Side-chain swaps in a nanobody against a Sinomicrobium helix-turn-helix protein

The surface this nanobody covers is mostly helical: one face of a helix near the target's N-terminus, the loop and helix that follow, and part of a helix near the C-terminus. The target is an HTH cro/C1-type domain-containing protein from Sinomicrobium, possibly just one domain of it. All structures and outcomes here are computed, not measured, and real binding may differ.

Target sequence: MDKNDFNRLLGSFVKARRLERKWSQSVLAARAGNNYQNISAIERGEVSPTLYWICEKLAPALETDPKEFISELFSYMAKERAGRK

Starting nanobody: DVQLVESGGGLVNPGGSLRLSCAASGRISSDQVMGWFRQAPGKEREFVVAILRSYKFSDAVSLEGRFTISRDNAKNTVYLQINSLRPEDTAVYYCASEGDGGQNSGNPPELMDYWGQGTLVTVSS

Modelled complex:
């Protein structure tokens, strides 16, 4: 999986988690200490967030243990790759 | 510029099932949210269910799992399976889709840029 594919899947994963909570991008941004334009870029797969930011800002903002967040992300990515037949 | 056309509505008895279809005139990426809404006579339009890649979103409590969305990318179509139909499910059902233009700050319905004209589902009382 190349970097662009990874970023798109991460972006849709973050978007799904936000939509489950019925939050706007501005709400997620405020919780993660970021602005909504950066959240939008992440969700569109245009940027690669650092591991630090994912573990220390994003996962806690989504009320998710960082270990579980990463585990769920990889399960999601595996499911999406398997569905590509 | 994308047009959505719903079909499959009709008159059904309580406890019955229907499958609604929504065909898009242009390609809609699996990264674009698609969903179903409904509007009963005299009520506000309400969110039913949406899909983003493998994620499905619904108000599971109020809908009791009776509404299932699926997407067929090869046919450029999204479906709504409605089971155990009740008289209160009588409504016009609308298909909606997120655009690719990047104004994605909200969630349904504000997230949706394209809307169909609707298909009527009537459940006899």
């Amino acid at each position: 999986m190349d970097k662009n594919d990874f970023n798109r899947l991460l972006g849709s994963f973050v978007k799904a988690r936000r939509l489950e909570r019925k939050w706007s991008q501005s709400v997620l941004a405020a919780r993660a200490g970021n602005n909504y334009q950066n959240i939008s870029a992440i969700e569109r797969g245009e940027v690669s967030p650092t591991l630090y930011w994912i573990c220390e800002k994003l996962a806690p903002a989504l009320e998710t243990d960082p270990k579980e967040f990463i585990s769920e992300l990889f399960s999601y990515m595996a499911k999406e790759r398997a569905g590509r037949k | 510029d994308v047009q959505l056309v719903e079909s499959g509505g009709g008159l059904v008895n309580p406890g019955g099932s229907l499958r609604l279809s929504c065909a898009a005139s242009g390609r809609i990426s699996s990264d674009q949210v698609m969903g179903w809404f409904r509007q009963a006579p005299g009520k506000e339009r309400e969110f039913v269910v949406a899909i983003l890649r493998s994620y499905k979103f619904s108000d599971a409590v109020s809908l009791e799992g009776r509404f299932t969305i699926s997407r067929d990318n090869a046919k450029n179509t999204v479906y709504l399976q409605i089971n155990s139909l009740r008289p209160e499910d009588t409504a016009v059902y609308y298909c909606a889709s997120e655009g690719d233009g990047g104004q994605n700050s909200g969630n349904p319905p504000e997230l949706m840029d394209y809307w169909g004209q609707g298909t009527l589902v009537t459940v006899s009382s």

Numbering is sequential along each chain and follows no antibody scheme. At the start, the binder's CDR2 lies across the target's L9, F13, A16 and L19 and reaches its Y76 and E80, while CDR3 meets the stretch from K15 to Q25. Each variant is made from, and compared with, the best design so far, called the parent. Swaps always refer to the binder.

1. S54T+N104D alters a CDR2 serine that hydrogen-bonds to the target's E80 and a CDR3 asparagine that grazes its Q25. Applied to this binder, the pair is predicted to be detrimental to binding, and the parent stays. T54 keeps the bonds to E80 and adds contact with the target's K79, and D104 remains marginal, but the binder's G106 loses its backbone hydrogen bond to the target's R18. That loss may matter, though neither swap can be singled out.

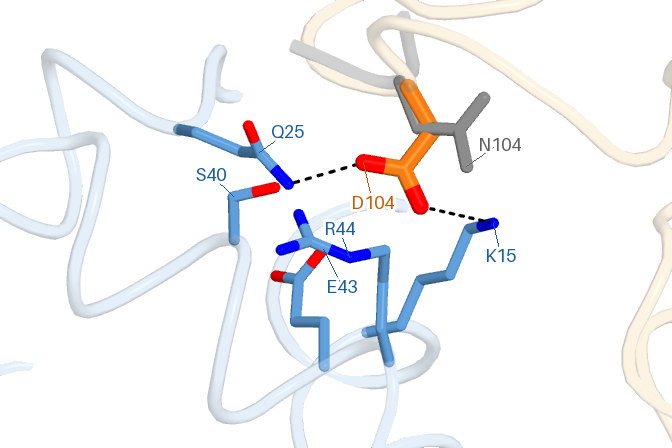
N104D near the target's K15, Q25 and R44, with the old side chain gray, the new one orange and target residues blue. Dashes in these pictures mark polar contacts in a single prediction; only those that persist from model to model count as bonds in the text.

2. F57Y adds a hydroxyl to a CDR2 ring resting on the target's A16, L19 and E20. Predicted binding after F57Y is worse than the parent's, and the swap is dropped. Y57 hydrogen-bonds to the backbone of L19 and reaches the target's K22 but leaves A16, while the binder's Y55 parts from the target's F13. The new bond probably fails to repay the lost nonpolar packing.

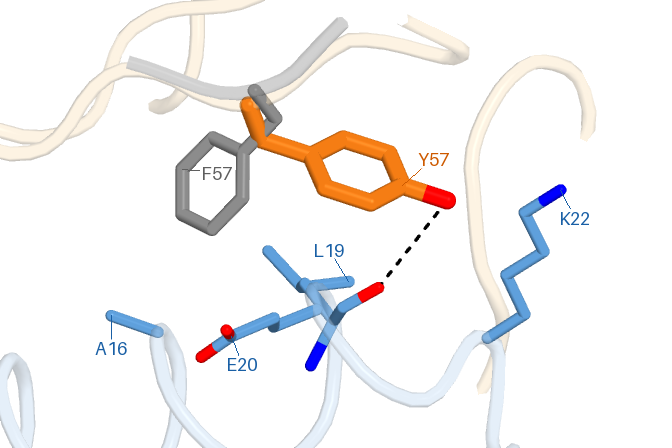
F57Y beside the target's A16, L19, E20 and K22.

3. S54G removes the side chain of the serine that holds the target's E80 through both hydroxyl and backbone. Should the binder carry S54G, its affinity is expected to fall sharply. No reliable pose emerges, so new contacts cannot be read. Glycine gives up the hydroxyl and may also loosen CDR2.

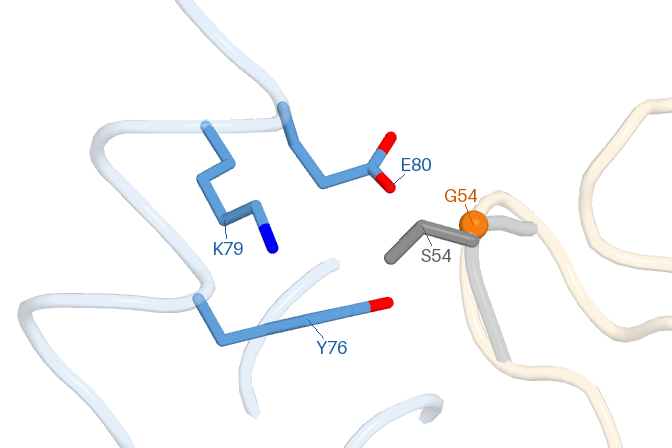
S54G with the target's Y76, K79 and E80.

4. D31E+Y55G lengthens a CDR1 aspartate that skims the target's R8, S12 and K15, and removes a CDR2 ring seated against its F13, A16, R17 and Y76. In the prediction, the pair renders the binder far less potent, with no dependable placement on the target. Losing a ring that spans two helices is the likelier cause, though the swaps are not tested apart.

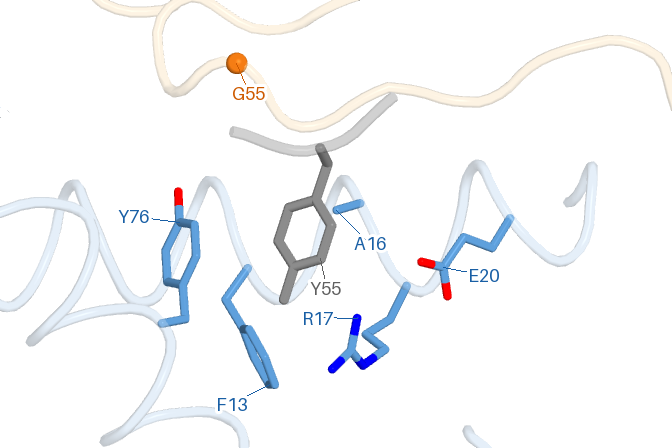
Y55G, overlaid on the parent's pose, among the target's F13, A16, R17, E20 and Y76.

5. D31P+L52Y changes the same peripheral aspartate and a CDR2 leucine lying on the target's K15 and A16. For this variant, we would expect binding to be much weaker than the parent's. Its bound arrangement is uncertain. Tyrosine may be too bulky so close to the helix, or proline may distort CDR1.

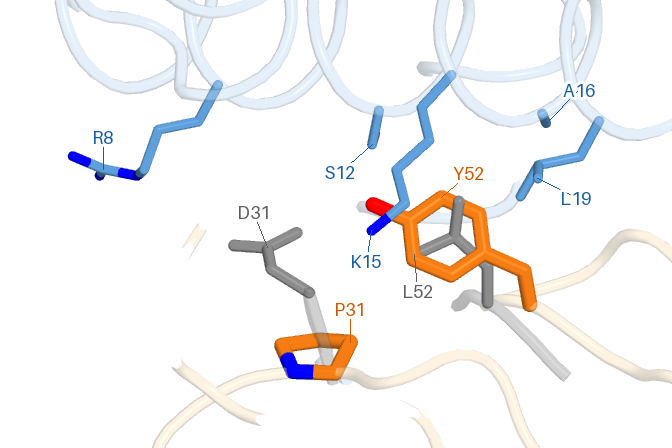
D31P+L52Y facing the target's R8, S12, K15, A16 and L19.

6. R53L replaces a CDR2 arginine that leans on the target's L9 and forms a salt bridge with its E80, while lying near the like charge of its R8. The swap is predicted to be severely detrimental to binding, and no trustworthy pose remains. Leucine removes the possible repulsion, but presumably leaves the neighbouring polar groups without a partner.

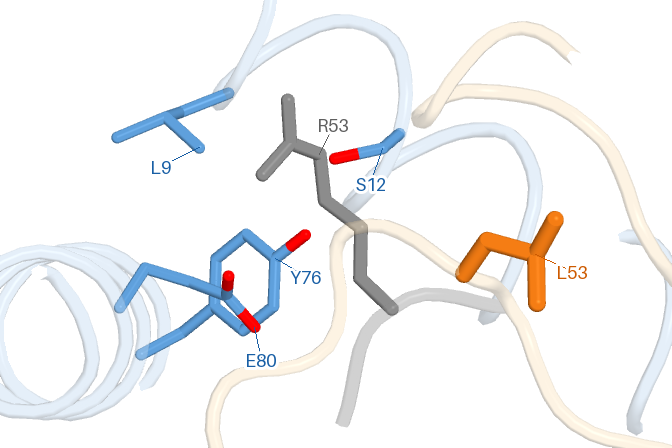
R53L, overlaid on the parent's pose, with the target's L9, S12, Y76 and E80.

7. R53V+F57V puts valine in place of both that salt-bridging arginine and the phenylalanine covering the target's A16, L19 and E20. Computed binding after these swaps is far worse than the parent's, and the binder cannot be placed with confidence. A nonpolar residue at 53 could suffice to explain this, as R53L suggests, so the effect of V57 is unknown.

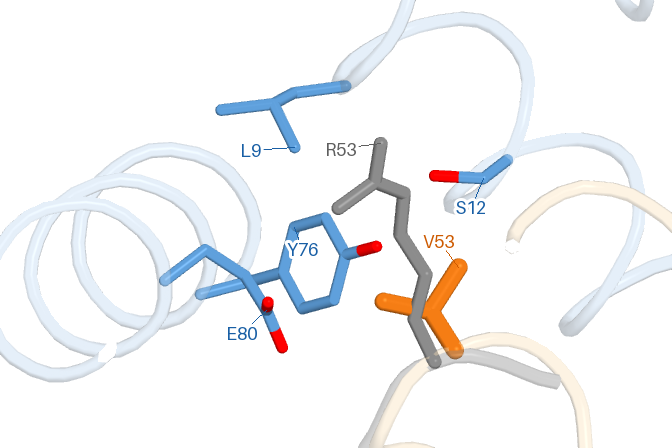
R53V near the target's L9, S12, Y76 and E80.

8. R53S trades the same arginine, with its contacts to the target's L9 and E80, for a small polar residue. Should the binder carry R53S, its affinity is predicted to hold about steady, and the starting design remains the parent. S53 touches and hydrogen-bonds to the target's Y76, while the binder's D31 and L111 settle against the target's R8 and K15, respectively. The salt bridge seems dispensable when other contacts compensate.

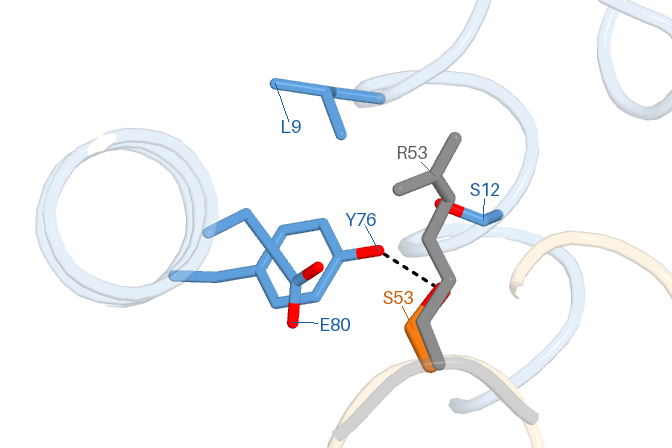
R53S with the target's L9, S12, Y76 and E80.

9. L52I+S105R changes the leucine on the target's K15 and A16, along with a CDR3 serine paired backbone to backbone with its Q25. As modelled, the pair renders the binder more potent, and this variant becomes the parent. I52 lies against the target's S12 and K15, and the backbone of R105 takes over the bond to R18 from the binder's G106. The binder's Y55 gains a hydrogen bond to the target's E20 and its N104 gains one to the Q25 backbone, while its N107 releases the target's K22. The benefit may come from this resettling of both loops, and cannot be assigned to either swap.

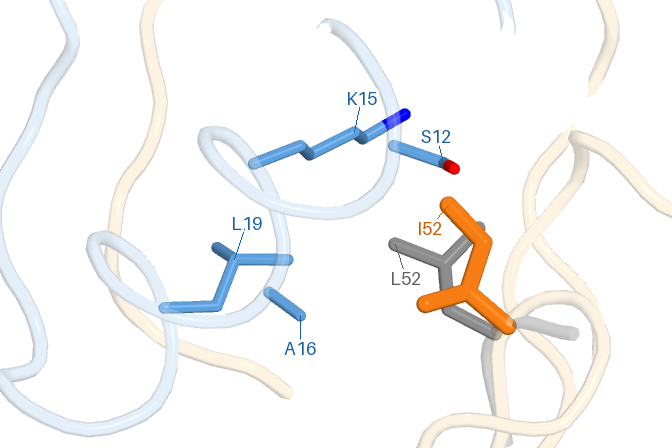
L52I against the target's S12, K15, A16 and L19.

10. Y55P+N104Q replaces the tyrosine that now covers the target's F13, A16 and Y76 and hydrogen-bonds to its R17 and E20. It also lengthens the asparagine that bonds to the target's Q25 and S26 and touches its Y36. For this variant, we would expect far weaker binding than the parent's. No credible pose results. Proline removes the ring and constrains the backbone, a plausible cause, although glutamine may also overshoot the asparagine's partners.

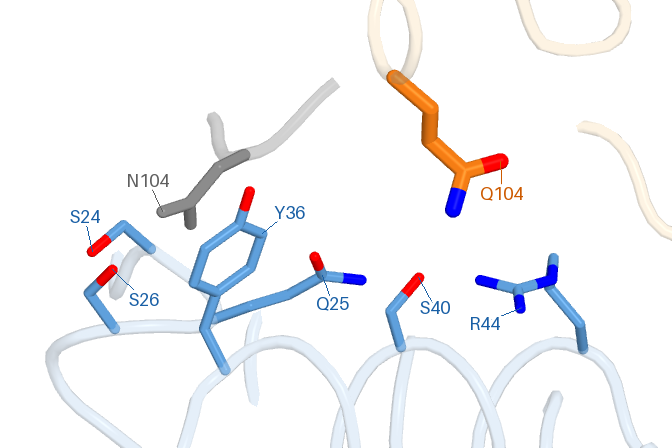
N104Q, overlaid on the parent's pose, near the target's S24, Q25, S26 and Y36.

11. I52S puts a small polar residue where isoleucine meets the target's S12 and K15. Applied to this binder, it is predicted to be highly detrimental to binding, leaving the pose unresolved. Because the swap comes alone, it suggests that position 52 needs nonpolar bulk against the helix.

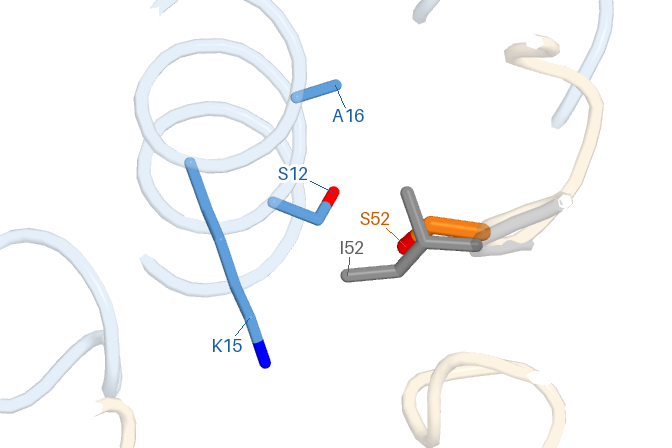
I52S beside the target's S12, K15 and A16.

12. F57I exchanges the ring, which in this parent touches the target's L19 and E20, for a branched aliphatic chain. Predicted binding after F57I is better than the parent's, and the swap is carried forward. I57 keeps both contacts and adds the target's A16. The binder's N107 again touches the target's K22, although its N104 loses the hydrogen bonds to Q25 and S26. Isoleucine probably fits the small nonpolar patch at A16 and L19 more closely than a flat ring does.

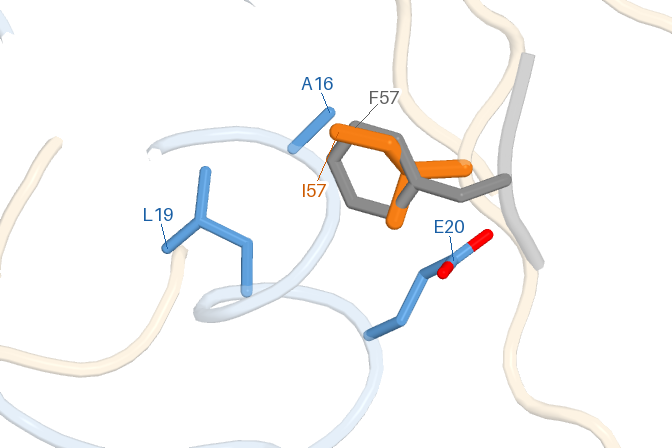
F57I with the target's A16, L19 and E20.

13. R53H replaces the arginine that contacts the target's L9 and pairs with its E80, now close to both R8 and R84 of the target. Should the binder carry R53H, its affinity is expected to fall, so the parent is kept. H53 touches L9 and Y76 and hydrogen-bonds to E80, and the binder's D31 gains a salt bridge to R8. Losing the charge pair with E80 may cost something, but serine tolerates that loss in an earlier parent, so the contacts do not fully explain the result.

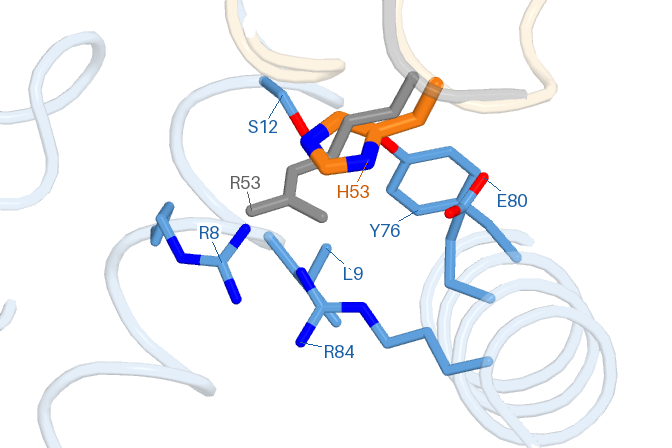
R53H among the target's R8, L9, Y76, E80 and R84.

14. R105T+P108M changes two CDR3 residues: an arginine whose backbone now pairs with that of the target's Q25, and a proline on its L19. The pair is predicted to render the binder more potent, and both swaps pass into the parent. The T105 backbone bonds to the target's R18, and M108 stays on L19. The binder's N104 regains its bonds to the backbone of Q25 and S26, its R53 reaches the target's Y76, and its N107 leaves K22. Replacing a rigid proline may let the loop seat better, but threonine's share is unknown.

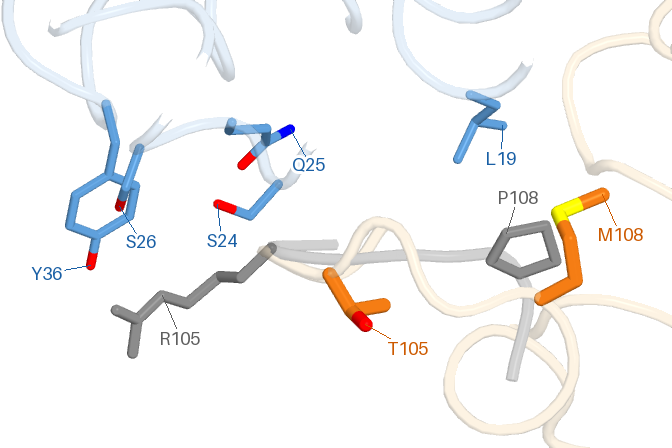
R105T+P108M with the target's L19, S24, Q25, S26 and Y36.

15. Y55N+T105L replaces the tyrosine lying across the target's F13, A16, R17, E20 and Y76, and the threonine whose backbone bonds to its R18. For this variant, we would expect binding to be much weaker than the parent's. The model offers no firm pose. Since position 105 bonds through its backbone as serine, arginine or threonine, suspicion falls mainly on the missing ring.

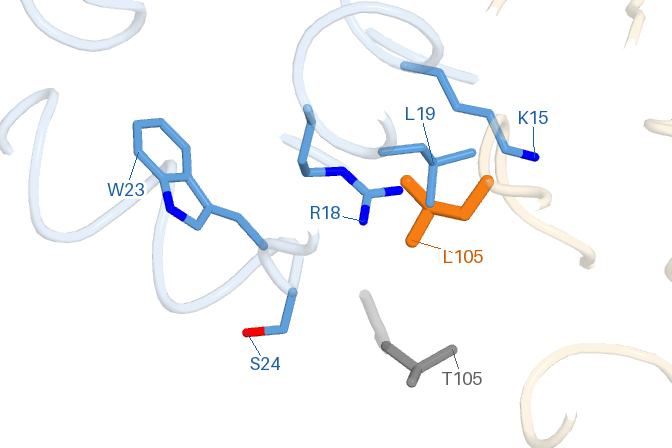
T105L, overlaid on the parent's pose, near the target's K15, R18, L19, W23 and S24.

16. S54N changes the serine that touches the target's K79 and hydrogen-bonds to its E80. Applied to this binder, it is predicted to be roughly neutral for binding, and the parent stands. N54 preserves the bonds to E80 and rests against the target's Y76 and E80 instead of K79. The amide apparently does the hydroxyl's job.

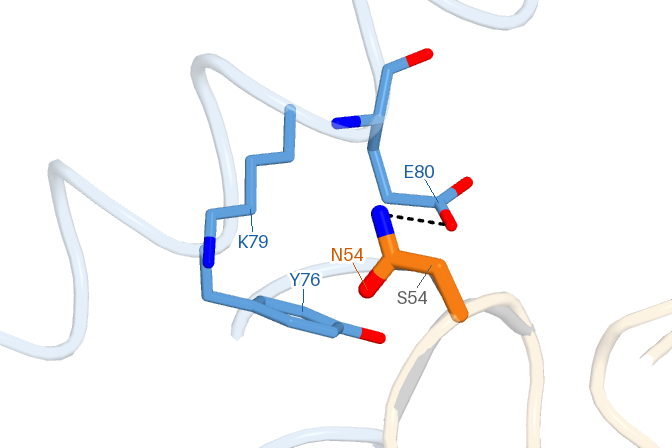
S54N beside the target's Y76, K79 and E80.

The best design overall is variant 14, which differs from the start by L52I+F57I+S105T+P108M. It is predicted to bind far better than the starting nanobody, with a confidently modelled interface.

Final nanobody: DVQLVESGGGLVNPGGSLRLSCAASGRISSDQVMGWFRQAPGKEREFVVAIIRSYKISDAVSLEGRFTISRDNAKNTVYLQINSLRPEDTAVYYCASEGDGGQNTGNMPELMDYWGQGTLVTVSS

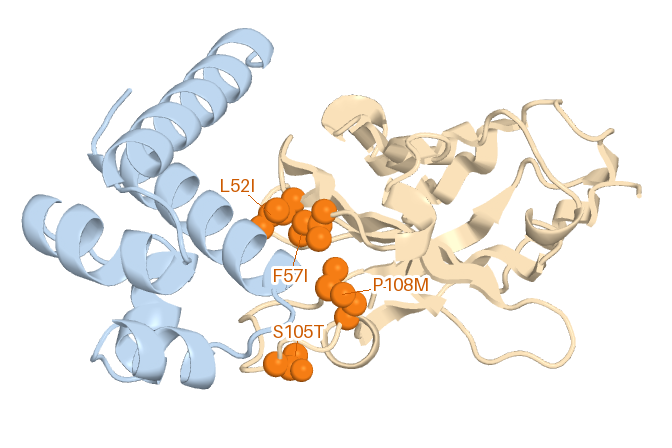
The whole final complex, with the target pale blue, the binder pale orange and the side chains that differ from the start as orange spheres.

Against this target, the predictions favor a CDR2 that lays well-fitted hydrophobic groups around the target's A16. That means an aliphatic residue such as isoleucine at binder position 52, isoleucine at 57, and tyrosine at 55 to span the target's F13 and Y76. Beside these, they favor polar partners for the target's E80 and Y76: arginine at 53, or serine as tested in the starting design, and serine or asparagine at 54.

In CDR3, the favored design places N104 against the target's Q25 and S26, the backbone of T105 against its R18, and the nonpolar M108 and L111 over its L19. Salt bridges from the binder's D59 and E98 to the target's K22 and K15, respectively, complete the modelled interface, though no swap tests them.

The predictions argue against serine at 52, leucine or histidine at 53, glycine at 54 and tyrosine at 57. They also favor leaving Y55 in place, since every variant lacking it is computed to bind far worse, although each of those carries a second swap.